Designing a minibinder for a Suppressor of fused-like protein

Our target is a Suppressor of fused-like domain-containing protein from Flavobacteriales, and the sequence here may be just one domain of it. The site spans a helix, a short strand and the loops around them.

The target sequence: MDLQSYQSTYNKKQAVGALFIEDALKKIYPNATPNFYSPHVLSFEGGEDALDGVAIYRTDHYDHLISYGMSHLYYNEEAISGEYSKWGFEFSFRVKPSAKDHGEDPFWAINVLQNLGRFVYETKIYFDEFQFMPLGGTIRQDTDNDIVGIIFIKDPELGEIETPHGKVKFLQIIGINSSTLKSLENEPSYPHIKAVVQEIKQNNPQFICVV

The starting design, a minibinder of 74 residues: MLSYSNWFPGFYFRPSPEMPKEDQIEQVELQIEFLEEQLEMLEEEGGSSEEYKQQKAKIEKNIAEAKELLEELQ

Predicted complex (target, then binder):
């Protein structure tokens, strides 16, 4: 999209990038209105949280979290020249509700996304598909779980979208246990990571995190 | 909540081979810097436990592997 077309299509008050993320989710959840959580002070206003928002789509079987803040969310004429929008992705995370949530949205999962985003902004080390990492403890501290690492893949439903600010990948977070993490740390090759993802997919095709 | 320094102890990952070489070099350089900071913080805490020794060896191995990759890219 050239500058003149961008200026004629959008105005400076529109969250241009966020509209495309919202539209992608609308194709999957056409009848859903997400709960949307923002930090008190947004990042462009000097806030310290990495993500200006997290949308939560409640389904019958899981909650689906989508981050808003790793890509160019707002009107930005300088962003139209990029192949990828800012860091090139948004986080995607599917979690199973539990009794320990007390009927509320999974704020522990929102904090996971904020911590991952903060890491990227502070270090400038960004994520891509088929990368894995340890967590410094369990993914959810208030439960007795063994999810101590994660793998990133391209979300199987959302994939990648085109926006006026460039491409945005939806990176699905896959929680992994200590045995799997140890195996990957001993042999961290891309073929091994892909094999682990295929094994998980056999019994958990939507990669729903249970903790 | 975990601080980011406690979340990512001593890990490094290869950049995507599809990434432009200049970007791969930058990402590896940033990861070496991150790992060296992690090693410094671990050594400042100190210790002699088996857990401390294993974590230190993991970070040192990953720094060596990342430096090897950086040489290959340049």
């Amino acid at each position: 999209m050239d500058l003149q077309s961008y200026q004629s299509t959008y105005n400076k008050k529109q969250a241009v990038g966020a509209l495309f993320i919202e539209d992608a989710l609308k194709k999957i959840y056409p009848n859903a209105t997400p709960n949307f959580y923002s930090p008190h002070v947004l990042s462009f206003e000097g806030g310290e949280d990495a993500l200006d928002g997290v949308a939560i789509y409640r389904t019958d079987h899981y909650d689906h979290l989508i981050s808003y803040g790793m890509s160019h969310l707002y009107y930005n004429e300088e962003a139209i020249s990029g192949e990828y929008s800012k860091w090139g992705f948004e986080f995607s995370f599917r979690v199973k509700p539990s009794a320990k949530d007390h009927g509320e949205d999974p704020f522990w999962a929102i904090n996971v996304l904020q911590n991952l985003g903060r890491f990227v902004y502070e270090t400038k080390i960004y994520f891509d598909e088929f990368q894995f990492m340890p967590l410094g403890g369990t993914i959810r501290q208030d439960t007795d779980n063994d999810i101590v690492g994660i793998i990133f893949i391209k979300d199987p439903e959302l994939g990648e979208i085109e926006t006026p600010h460039g491409k945005v990948k939806f990176l699905q977070i896959i929680g992994i246990n200590s045995s799997t993490l140890k195996s990957l740390e001993n042999e961290p090759s891309y073929p091994h990571i892909k094999a682990v993802v295929q094994e998980i997919k056999q019994n958990n095709p939507q990669f729903i995190c249970v903790v | 909540m975990l601080s980011y320094s406690n979340w990512f102890p001593g890990f490094y990952f290869r950049p995507s081979p599809e990434m432009p070489k200049e970007d791969q070099i930058e990402q590896v350089e940033l990861q070496i810097e991150f790992l060296e900071e992690q090693l410094e913080m671990l050594e400042e805490e100190g210790g002699s436990s088996e857990e401390y020794k294993q974590q230190k060896a993991k970070i040192e191995k990953n720094i060596a592997e990342a430096k090897e990759l950086l040489e290959e890219l340049q």

Every structure here is computed, and each edit's effect is inferred from the predicted interface, not measured. Residues numbered above 100 are the target's, and all the others we name are the binder's.

At the start, the binder's long opening loop lies across the target helix bearing V112, N115, L116 and F119 and follows the strand from Q131 to P134. The binder's first helix meets the target loop from K124 to Y126.

Take F13L with Q27N. F13, in the opening loop, rests against I125, F127 and Q131, while Q27, in the first helix, hydrogen-bonds to the backbone of K124 and Y126. What would you expect the pair to do to binding? It is predicted to weaken it greatly, so we keep the starting design. L13 retains only F127, and N27 merely grazes I125 and Y126. The shorter amide probably cannot reach the backbone, though either edit could be responsible.

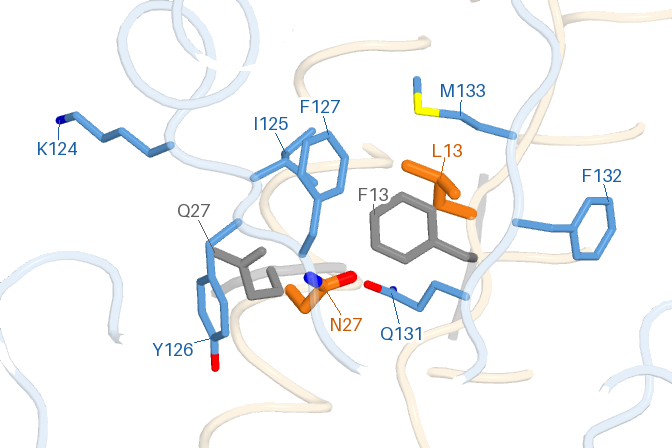
F13L and Q27N near target K124, I125, Y126, F127 and Q131, with old side chains gray, new ones orange and target residues blue. Throughout, dashed lines are the polar contacts of just the one model drawn; the description keeps to bonds found in a majority of the models.

Now consider D23E, where a first-helix aspartate just brushes Y126. How does this design stack up against the best design so far? It is roughly level in predicted binding, and is not kept. The longer E23 reaches Y126 with a hydrogen bond, which may do little more than replace a bond to water.

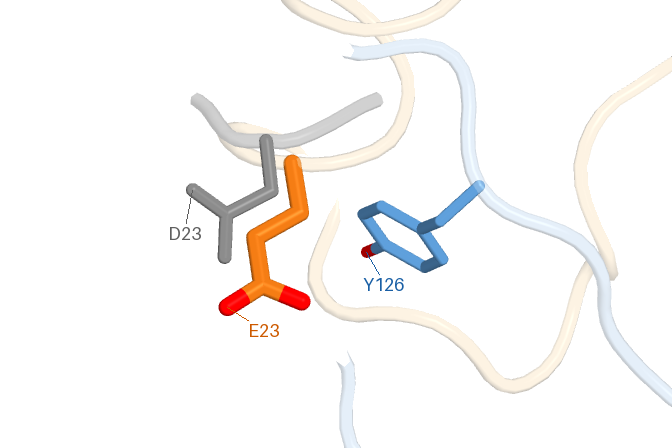
D23E beside target Y126.

Next come S5D and P9F in the opening loop. S5 has no lasting contact with the target, and P9 sits against P134 and G136. Should this pair be avoided? No, predicted binding improves, and both edits carry forward. D5 touches N115 and bonds to it through its own backbone, while F9 finds no stable partner. F13 trades I125 and Q131 for F119 and M133, and R14 reaches P188. The loop may be settling more favorably, but neither edit can take sole credit.

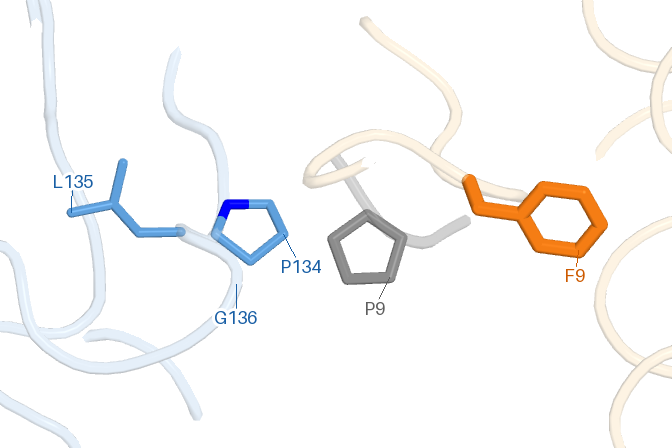
P9F near target P134, L135 and G136.

W7, in the same loop, covers V112, N115, L116 and L135. If I introduce W7P, does binding go down? Yes, it is predicted to drop, and W7 stays. P7 reaches only L135 and G136, and neighboring F8 loses L116. Proline is probably too small to reach the target helix, and it also constrains the backbone.

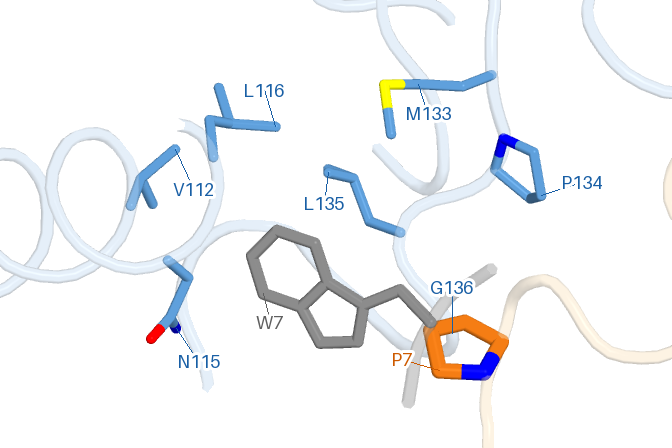
W7P near target V112, N115, L116, L135 and G136.

Suppose we pair W7I with F8M, replacing that same tryptophan and the phenylalanine lying against L116, F119 and M133. How is the favorability of binding affected? As computed, hardly at all, so neither edit is kept. I7 contacts N115, L116 and F119, while M8 holds F119 and M133 and adds a backbone-to-backbone hydrogen bond with P134. Other sizeable hydrophobic side chains can apparently cover this patch.

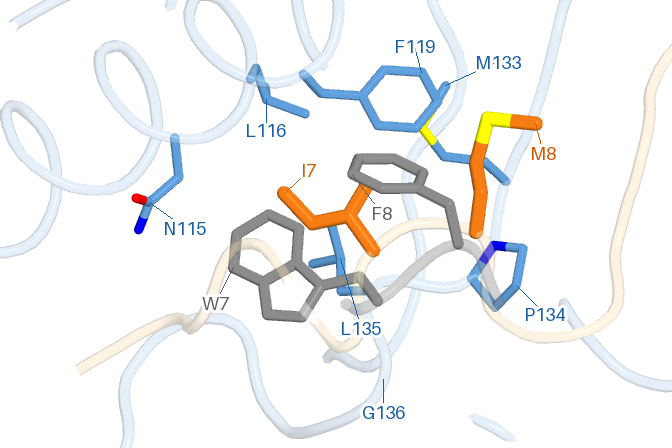
W7I and F8M near target N115, L116, F119, M133 and P134.

In the best design so far, F13 touches F119, F127 and M133. What do you expect F13M to do, if anything? It strengthens predicted binding, and we carry it forward. M13 lies against F127, Q131 and F132, while F11 gains F119 and gives up F132 and P134. A flexible, unbranched hydrophobic chain may fit along the strand more easily than a rigid ring.

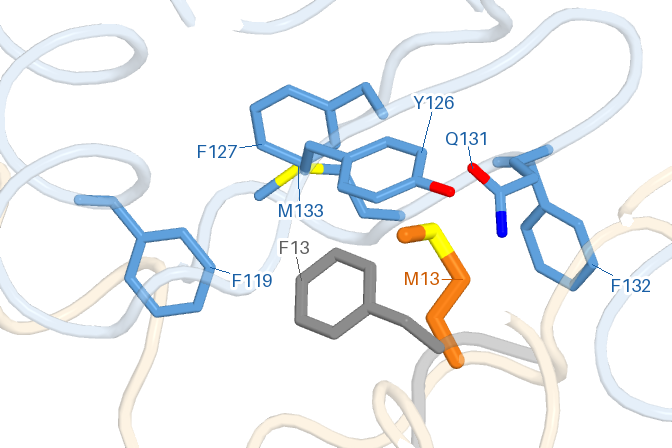
F13M near target F119, F127, Q131, F132 and M133.

Now combine the loop edits F8Y, F11I and R14E. F8 touches L116, F119 and M133, F11 shares the latter two, and the backbone of R14 bonds to Q131. Where does this design stand against the best design so far? It is ahead in predicted binding, and all three edits stay. Y8 keeps the ring's contacts, adds N115 and hydrogen-bonds to that residue's backbone. I11 sits on P134, and E14 preserves the backbone bond to Q131. Tyrosine plausibly suits a hydrophobic patch with a polar rim, although its contribution is not isolated here.

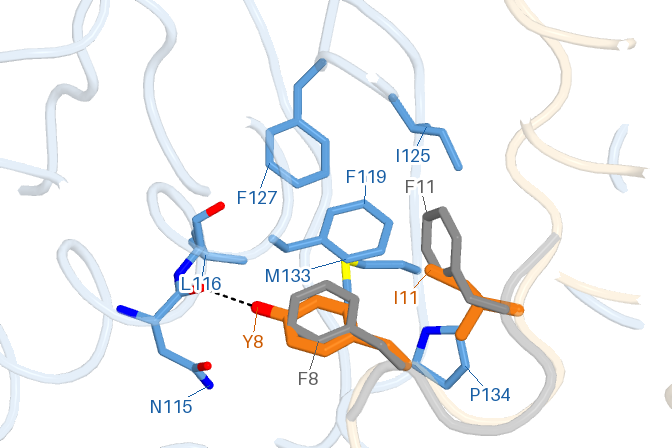
F8Y and F11I near target N115, L116, F119, M133 and P134.

Consider M13D, P17L and Q27K. M13 now contacts F127 and M133, with a backbone bond to Q131. P17, further along the loop, leans on Y190, and Q27 holds the backbone of K124 and Y126. Should we steer clear of this set? Yes, predicted binding falls sharply, and we discard it. The binder cannot be placed reliably, so there are no new contacts to read. A charge at hydrophobic position 13 is a plausible cause, but only a guess.

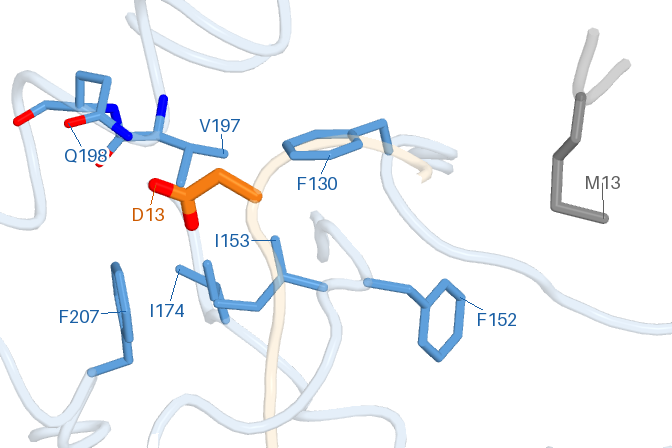
M13D, with the variant laid onto the earlier design's pose, and target residues including F130, F152, I153 and I174.

Try L2E, E18R and D23N. In the loop, L2 has no settled contact, and E18 bonds to Y190 while sitting near the similarly charged E129. D23 only skims Y126. If I make these edits, does binding go down? Yes, steeply in the prediction, and none is kept. No dependable binding arrangement emerges. Arginine might have relieved the repulsion from E129, and the contacts do not explain the loss.

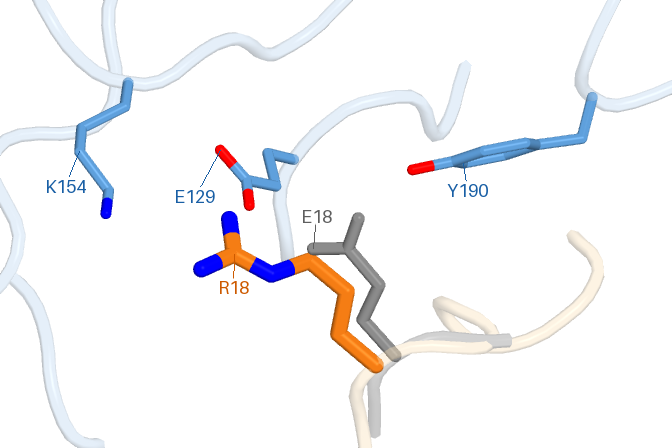
E18R, with the variant laid onto the earlier design's pose, and target E129, K154 and Y190.

K58, in the second helix, makes only glancing contact with P134. How does K58W affect the thermodynamic favorability of binding? Computed favorability falls a long way, so lysine stays. W58 reaches E185 and P188, but the binder shifts. Y4 gains F119 and E122, while W7 loses V112 and Y8 loses N115, hydrogen bond included. The bulky ring seems to win its contacts by displacing better ones.

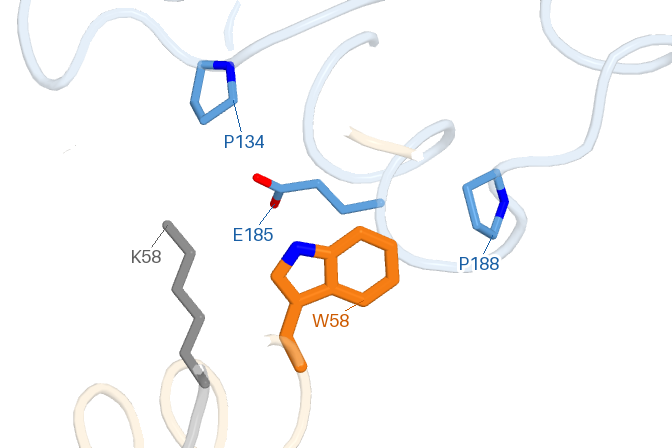
K58W near target P134, E185 and P188.

Here are D5Y, M13H and L30I together. D5 by now has no consistent partner, M13 lies against F127 and M133, and L30, in the first helix, touches K124 and I125. What would you expect for binding strength? It is predicted to be much weaker, and we leave these edits behind. Y5 stays unengaged and I30 keeps the same neighbors, but H13 moves to Q131 and F132, bonding to the latter's backbone. The binder shifts, separating W7 from V112 and Y8 from N115. The more polar histidine may be responsible, though it is not tested alone.

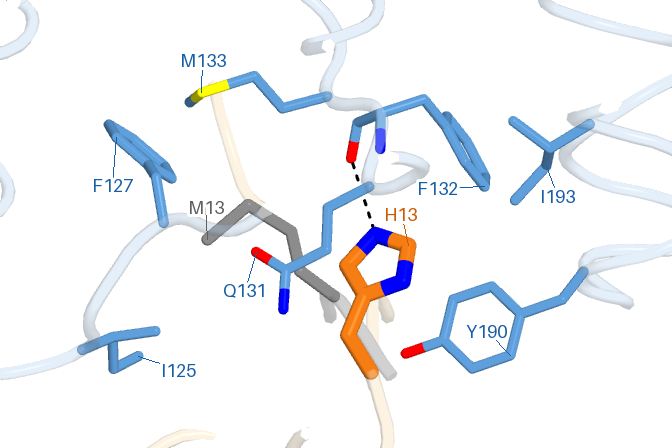
M13H near target F127, Q131, F132 and M133.

Now take W7R, I11H and F34N. W7 nestles among V112, L116, L135 and I139, I11 touches P134, and F34, in the first helix, covers F119, T123 and I125. How does this design compare with the best design so far? It is far behind in predicted binding, and is dropped. R7 reaches only L135 and G136, and N34 scarcely meets the target, although H11 gains strand contacts and a bond to the F132 backbone. Losing hydrophobic cover at two places probably outweighs that gain.

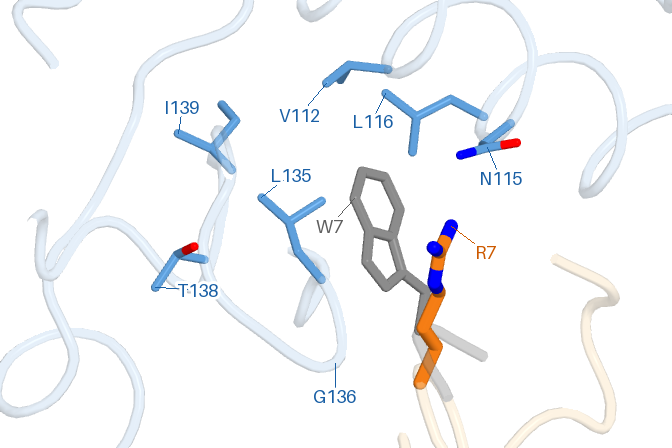
W7R near target V112, L116, L135, G136 and I139.

E14 bonds to Q131 through its backbone, and L30 rests on K124 and I125. Should E14L with L30E be avoided? Yes, modelled binding drops, so we keep neither. L14 retains the bond and adds P188, but E30 only brushes T123 and I125, and the binder shifts. A carboxylate is probably a poor substitute for leucine beside I125, though the two effects cannot be separated.

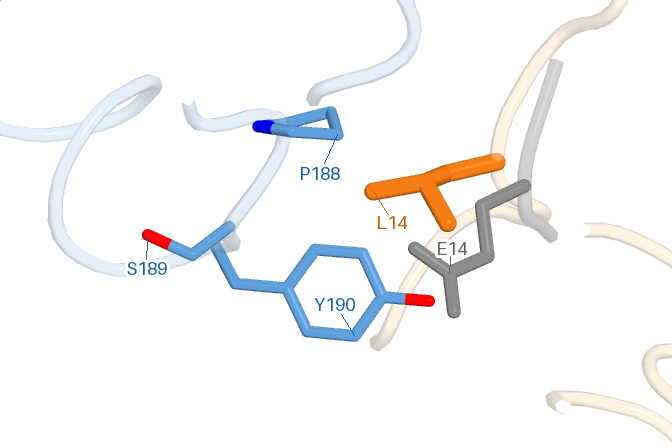
E14L near target P188, S189 and Y190.

Consider E14N, Q27K and F34Y. E14 has its backbone bond to Q131, Q27 bonds to the backbone of K124 and Y126, and F34 covers F119, T123 and I125. If I introduce all three, does binding go down? Yes, the predicted drop is large, and the set is rejected. N14 and Y34 keep the old contacts. K27 holds Y126 and gains a bond to Q131 but loses K124, and Y8 loses its bond to N115. Glutamine can both donate and accept hydrogen bonds, which may matter here, but these modest changes do not fully explain the loss.

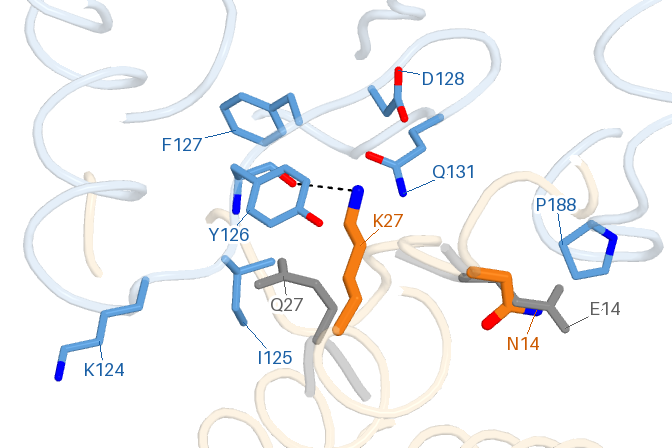
Q27K and E14N near target K124, Y126, Q131 and P188.

Take L2S, Y8L and K58Y. L2 has no regular partner and K58 grazes P134, while Y8 touches N115, L116, F119 and M133 and bonds to the N115 backbone. What happens to the favorability of binding? It is computed to go down, and these edits are set aside. S2 and Y58 gain nothing, L8 retains only F119, and I11 loses P134. Reduced coverage at position 8 is the likeliest reason, though the other edits may contribute.

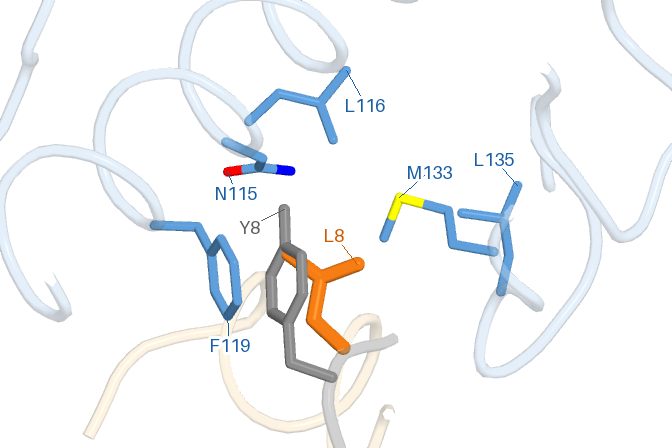
Y8L near target N115, L116, F119 and M133.

Y8E replaces that same tyrosine, which spans N115, L116, F119 and M133. What do you expect it to do to binding? It is predicted to weaken it severely, and tyrosine stays. E8 leaves all those partners for P134 and G136, probably because burying a charge in the hydrophobic patch costs too much.

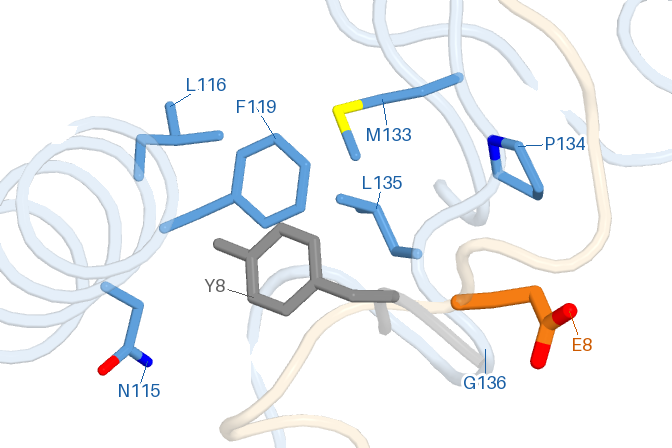
Y8E near target N115, L116, F119, M133, P134 and G136.

The best design overall carries S5D, F8Y, P9F, F11I, F13M and R14E. Its predicted binding is far better than the starting design's, and its interface is modelled with confidence.

Its sequence: MLSYDNWYFGIYMEPSPEMPKEDQIEQVELQIEFLEEQLEMLEEEGGSSEEYKQQKAKIEKNIAEAKELLEELQ

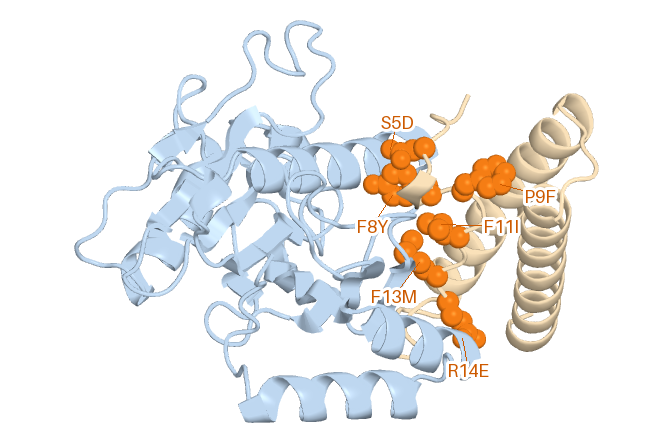
The whole final complex, with the target pale blue, the binder pale orange and side chains that differ from the start as orange spheres.

So what does this target want? The predictions favor large hydrophobic side chains at binder positions 7 and 8, covering V112, L116, F119, M133 and L135. The best design uses tryptophan and tyrosine, the latter also bonding to the N115 backbone. Along the strand, they favor methionine at 13, accompanied by isoleucine at 11 and backbone bonds from 13 and 14 to Q131. P17 and E18 meet Y190, and M19 meets Y126. In the first helix, they favor glutamine at 27 for the backbone of K124 and Y126, with leucine at 30 and phenylalanine at 34 around I125, although that evidence comes from combined edits.

The predictions argue against proline at 7, glutamate at 8 and tryptophan at 58, and less directly against polar or charged replacements at 7, 13, 30 and 34. Above all, they favor keeping the hydrophobic patch covered, since a new contact elsewhere need not improve predicted binding.